Design review of a minibinder against an Apilactobacillus XkdX family protein

A phenylalanine right next to the N-terminus marked one end of the binding site on the target, an XkdX family protein from Apilactobacillus. Beyond it stretched a surface rich in aromatic rings and dotted with aspartates. The structures and outcomes described here all came from computational prediction, and binding was never measured.

Target sequence: MFPSFNDLKPLAAYEFQVDFSFYLDYGFINQDEYNQLVEMNKQSIEDAQQRQNQYTAPKNLDTQM

Starting binder, 92 residues: SKLEEIKSKIIAGFRRARDIVESSNADAEEKSAISSTIDLAIAVVEEYTPESDRAKVVRHLLNVVKILREFIRERGLDTSFLEDLIEAIEQL

This is the structural model for those sequences.
Amino acid sequence: MFPSFNDLKPLAAYEFQVDFSFYLDYGFINQDEYNQLVEMNKQSIEDAQQRQNQYTAPKNLDTQM
Amino acid sequence: SKLEEIKSKIIAGFRRARDIVESSNADAEEKSAISSTIDLAIAVVEEYTPESDRAKVVRHLLNVVKILREFIRERGLDTSFLEDLIEAIEQL
């Protein structure tokens, strides 16, 4: 069974970049669906980076030295 | 043929990855997403000919392997067979 837009959405939740261009180029998704997947993946990566920054933020870094 | 041998190696690697995914305890939505991605990858390899856009196909297949490596590694499973899979993909 080949991926639809709904099948690809869970891949956009990964915290690394997933390349969805093949699915657009070969007609498995349309431009609107492609744009949504890219934005969702970007948001997933940004959210993960924000959590990591909060966890490792240097707010008290000088006091640890 | 040489191409047929390469394609067989690639398909075998993706089938092994699919078995790992299907037997894992990941949620059903994630397993379905990865499994259907593997099904497409196998179909892409089956349809591959010397007239195909090699760069586009190889890039796609390696993107799928990237997802598989992370999925399998996160579960503490051996990913060494993926190196053989990558090597075969690069021989297309």

The binder met the target with its second and third helices. From helix 2, Leu40 sat among the target's Phe2, Pro3, Phe22, Tyr23 and Phe28, while Ala33 lay against its Asp7, Pro10 and Leu11. From helix 3, Ile67 contacted target Leu11, Tyr14, Phe16 and Val18, and Lys56 formed a salt bridge with target Asp25. Each mutant carried one swap and was compared with the incumbent, the best design up to that point, from which it was made.

1. F71L replaced a helix 3 phenylalanine that only grazed target Tyr14. The mutant ranked worse and was dropped. Leucine did pack against Tyr14, but the Lys56 salt bridge disappeared, along with binder Asn63's hydrogen bond to the backbone of target Asp19 and binder Ser36's contact with target Phe2. Such scattered losses suggested that the ring had helped position the binder's helices.

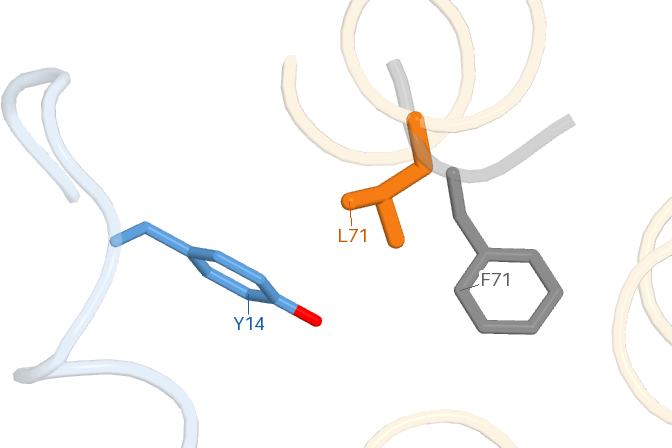
F71L beside target Tyr14, with the old side chain in gray, the new one in orange and the target residue in blue. The close-ups each come from a single predicted structure, whose polar contacts are dashed; the description keeps to bonds found in a majority of the models.

2. E30R reversed the charge of a helix 2 glutamate that hydrogen-bonded to target Tyr14. The swap was predicted to be severely damaging, and no reliable arrangement of the complex emerged. A long, positively charged side chain may have been a poor match for this spot, though there were no trustworthy contacts to confirm it.

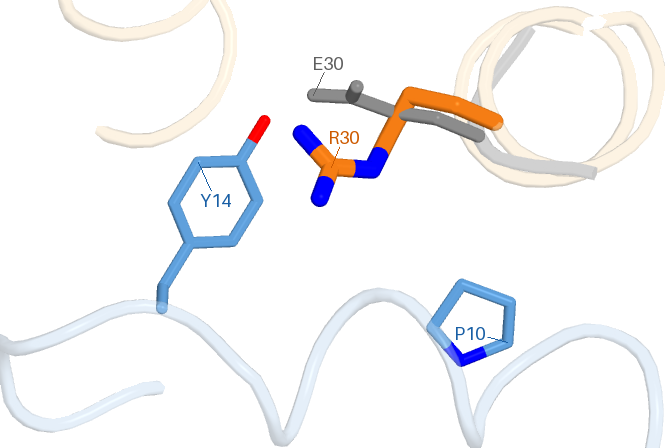
E30R with target Pro10 and Tyr14.

3. L40W put tryptophan in place of the helix 2 leucine surrounded by target Phe2, Pro3, Phe22, Tyr23 and Phe28. It ranked far worse. Tryptophan kept those neighbors and reached target Tyr26, but binder Ser36 and Asp39 came away from Phe2, and Asp39 lost its hydrogen bond to the backbone of target Met1. The larger ring probably wedged the target's N-terminus away from helix 2.

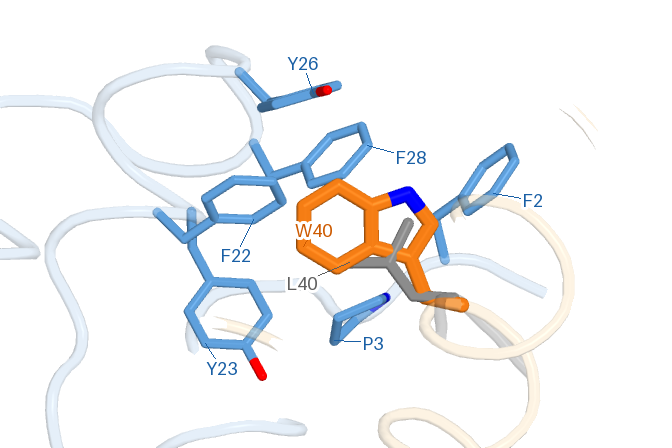
L40W among target Phe2, Pro3, Phe22, Tyr23, Tyr26 and Phe28.

4. T37Y changed a helix 2 threonine that lay just within reach of target Pro3, Leu8, Leu11 and Tyr23. This mutant ranked far worse than the incumbent and could not be placed on the target with confidence. Threonine's light contacts may have reflected an enclosed space with too little room for an aromatic ring.

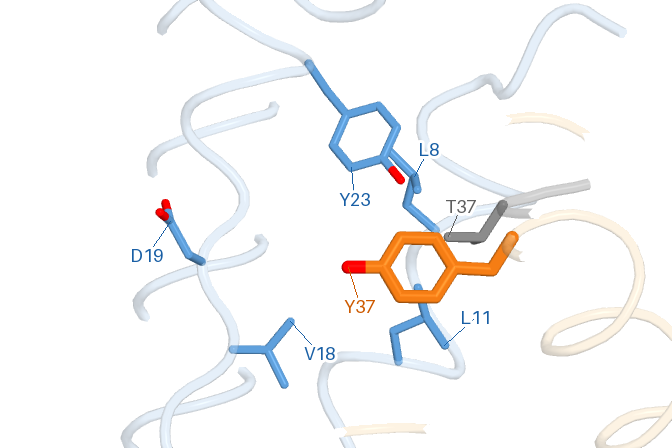
T37Y with target Leu8, Leu11, Val18, Asp19 and Tyr23.

5. E29G removed a helix 2 side chain that rested on target Pro10. The swap was predicted to be tolerated, with no real change in rank, and the incumbent stayed. Glycine scarcely reached Pro10, and binder Ser36 and Asp39 lost their packing against target Phe2. The glutamate appeared to contribute little.

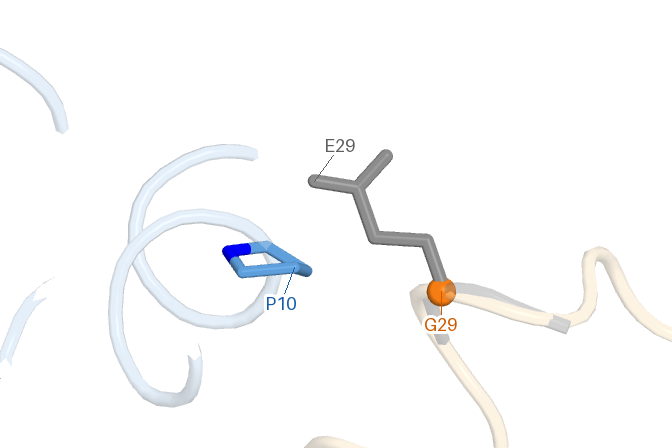
E29G beside target Pro10.

6. T37R introduced arginine at the threonine that brushed target Pro3, Leu8, Leu11 and Tyr23. It was predicted to be highly damaging, and the model gave no dependable bound structure. Burying a charge among mostly nonpolar residues is costly, but the similar result with tyrosine pointed to size as the shared problem.

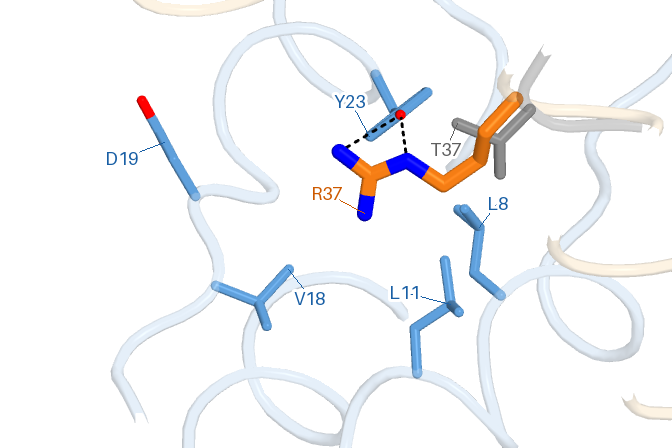
T37R with target Leu8, Leu11, Val18, Asp19 and Tyr23.

7. D39N exchanged an acid for its amide on helix 2, where aspartate hydrogen-bonded to the backbone of target Met1 and leaned on target Phe2. The mutant ranked better and became the incumbent. Asparagine kept the hydrogen bond but not the Phe2 packing, so the contacts did not explain the gain. A neutral side chain may have been easier to strip of water at the interface.

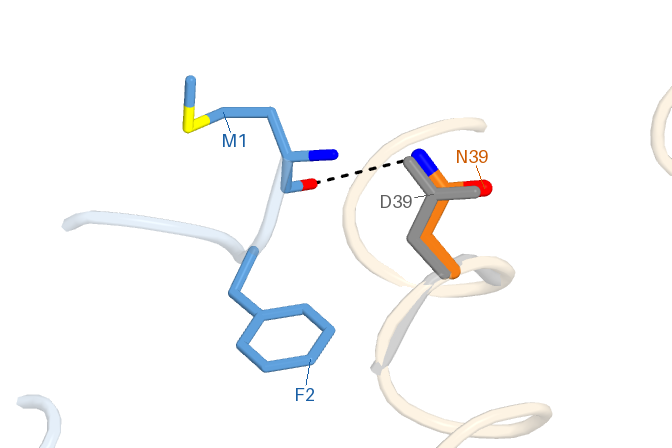
D39N beside target Met1 and Phe2.

8. E29D shortened a helix 2 glutamate that, in the new incumbent, only skimmed target Pro10. The mutant ranked about the same and was not kept. Aspartate's contact with Pro10 was equally faint, consistent with a position on the fringe of the site.

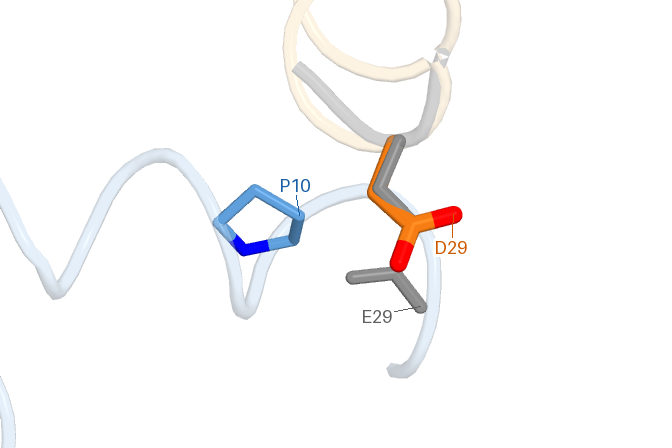
E29D beside target Pro10.

9. T37Q placed a longer, neutral polar residue where threonine lightly touched target Pro3, Leu8, Leu11 and Tyr23. It ranked far worse. Glutamine packed against Leu11 and Tyr23 and hydrogen-bonded to the latter, yet binder Ser36 lost its contact with target Pro3, as did binder Ala43 with target Phe2. Extra bulk again seemed the likely cause, here unsettling helix 2 against the target's N-terminus despite the local gains.

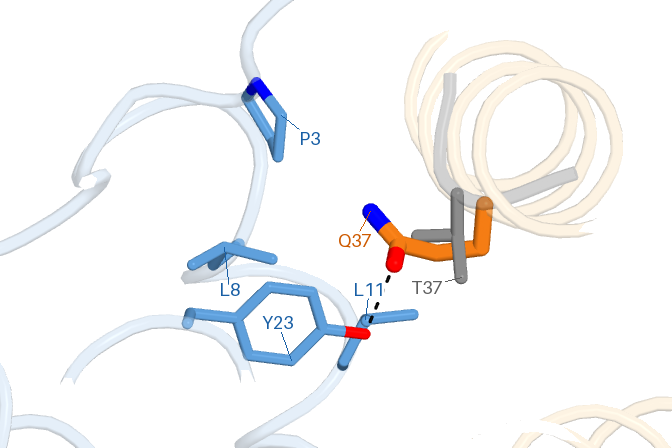
T37Q among target Pro3, Leu8, Leu11 and Tyr23.

10. E30L substituted leucine for the helix 2 glutamate that both hydrogen-bonded to target Tyr14 and lay against it. The swap was predicted to be tolerated but brought no advantage, leaving the incumbent in place. Leucine made only glancing contact with target Pro10 and Tyr14, while binder Glu29, Ile67 and Glu70 picked up packing with target Pro10, Leu11 and Tyr14, respectively. The hydrogen bond thus looked dispensable, which implied that arginine's penalty had come from its own charge or length.

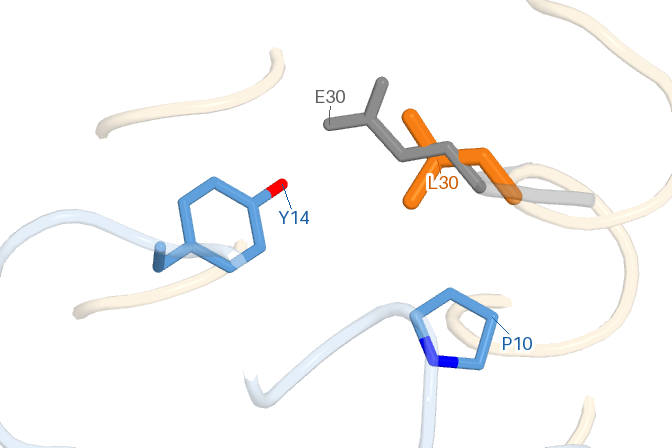
E30L with target Pro10 and Tyr14.

11. E70L put leucine on helix 3, where glutamate lay against target Phe16. The mutant ranked worse. The Phe16 contact survived, but the helix loosened along the adjoining target loop: binder Asn63 no longer packed against Asp19, nor binder Ile67 against Val18, and binder Lys66 lost its hydrogen bond to the Gln17 backbone. Leucine's branched shape may have nudged that loop out of position.

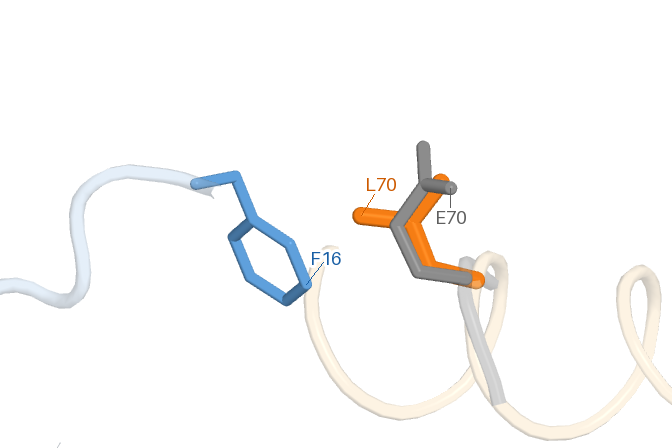
E70L beside target Phe16.

12. E70F replaced the same glutamate, still resting on target Phe16, with an aromatic residue. This swap was predicted to be advantageous and joined D39N in the incumbent. Phenylalanine packed against both Tyr14 and Phe16 of the target, with no contacts lost elsewhere. Given the leucine result, the benefit probably came from the ring's flat shape and reach more than from hydrophobicity alone.

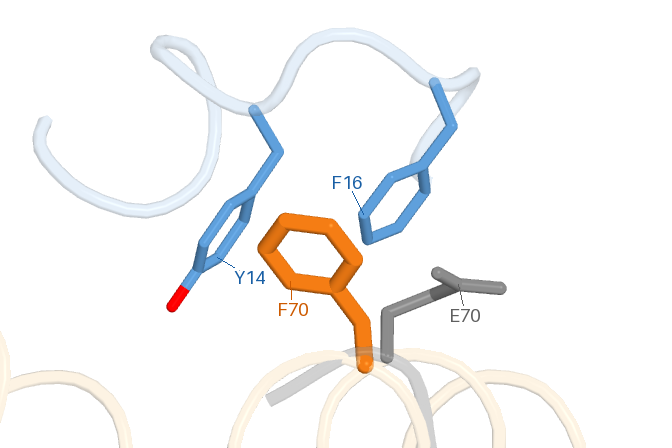
E70F with target Tyr14 and Phe16.

13. S36F introduced phenylalanine at a helix 2 serine that sat against target Pro3. The mutant ranked far worse. The ring contacted target Asp7 instead of Pro3, binder Asn39 lost its hydrogen bond to target Met1, and binder Lys56 parted from target Tyr26. There seemed to be no room for a large side chain where the target's N-terminus lay along the helix.

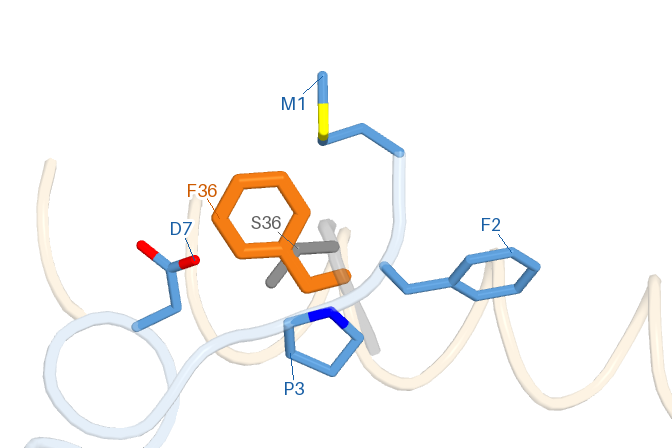
S36F with target Met1, Phe2, Pro3 and Asp7.

14. E29D came up again, now in the design carrying E70F, where the glutamate still hardly reached target Pro10. The ranking was essentially unchanged, and the swap was left out. Aspartate stayed just as peripheral, supporting the view that side-chain length mattered little here.

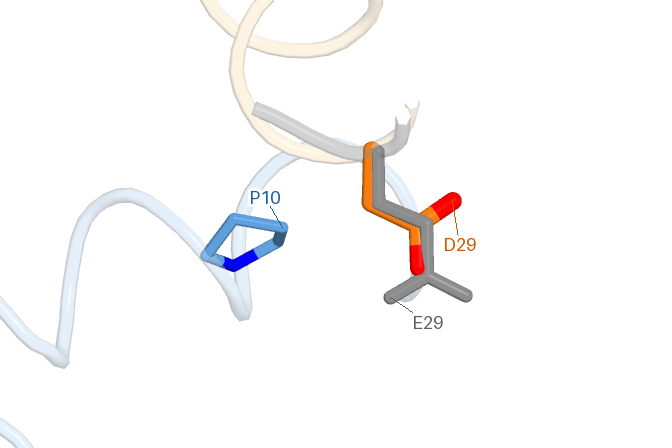
E29D next to target Pro10.

15. I67W changed the helix 3 isoleucine that contacted target Tyr14, Phe16 and Val18 in the incumbent. The swap was predicted to be strongly damaging. Tryptophan retained those partners and added target Leu11 and Tyr23, while binder Ala33 gained a contact with target Asp7. The contacts did not account for the drop, although crowding by the large ring was a plausible cause.

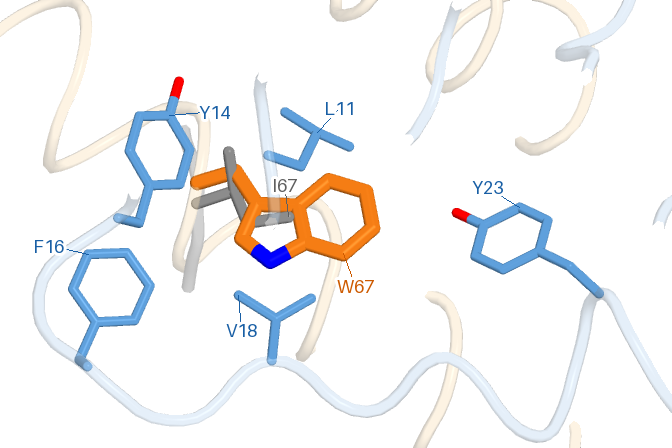
I67W among target Leu11, Tyr14, Phe16, Val18 and Tyr23.

16. A33G removed the methyl group of a helix 2 alanine that packed against target Pro10 and Leu11. The mutant ranked better and took over as the incumbent. Glycine only brushed target Asp7 and Leu11, but the neighboring binder residue Ser32 gained a hydrogen bond to Asp7. Losing the methyl may have let the helix settle closer, outweighing glycine's usual cost to helix stability.

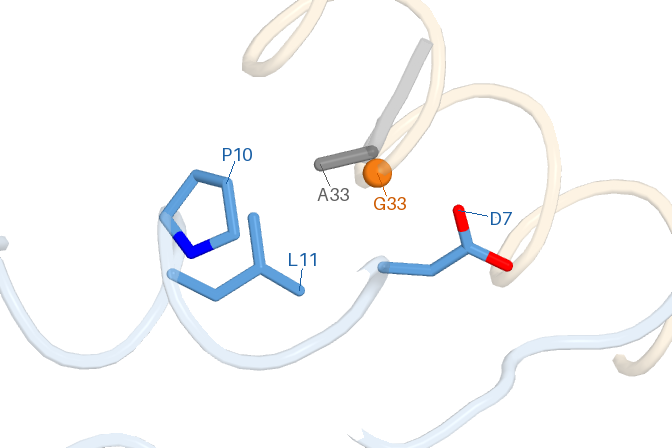
A33G with target Asp7, Pro10 and Leu11.

The best design overall combined D39N, E70F and A33G. It ranked far better than the starting binder, and its interface was predicted with confidence.

Final binder: SKLEEIKSKIIAGFRRARDIVESSNADAEEKSGISSTINLAIAVVEEYTPESDRAKVVRHLLNVVKILRFFIRERGLDTSFLEDLIEAIEQL

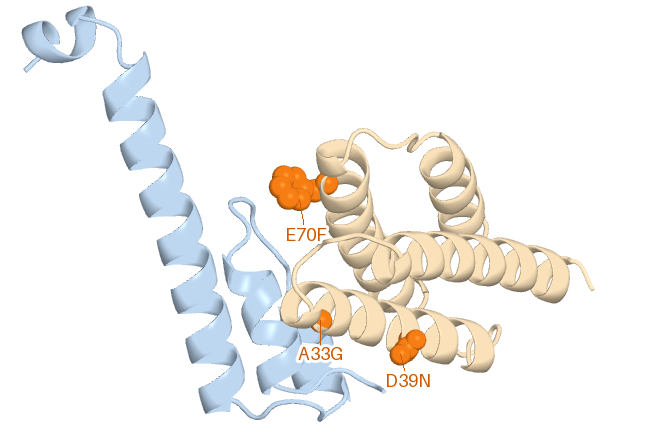
The final complex, with the target in pale blue, the binder in pale orange and the changes A33G, D39N and E70F marked by orange spheres.

The predictions favored a binder whose helix 2 lay close to the target, with a medium-sized hydrophobic residue, Leu40, among target Phe2, Pro3, Tyr23 and Phe28. The rest of that face did best with small residues at Gly33, Ser36 and Thr37. Polar contacts flanked them, from Ser32 to target Asp7 and from a neutral Asn39 to the backbone of target Met1. Binder position 29 accepted glycine or aspartate, and position 30 accepted leucine as well as glutamate.

On helix 3, the predictions favored Ile67 against target Tyr14 and Val18, an aromatic ring at position 70 spanning target Tyr14 and Phe16, and phenylalanine over leucine at 71. Binder Asn63 and Lys66 hydrogen-bonded to the target's loop backbone, His60 rested on target Phe22, and Lys56 paired with target Asp25, though none of these was varied. The swaps to avoid were larger residues at binder positions 36 and 37, tryptophan at 40 or 67, arginine at 30 and leucine at 70. Within the closely packed parts of this modelled interface, added bulk ranked far worse even when it made new contacts.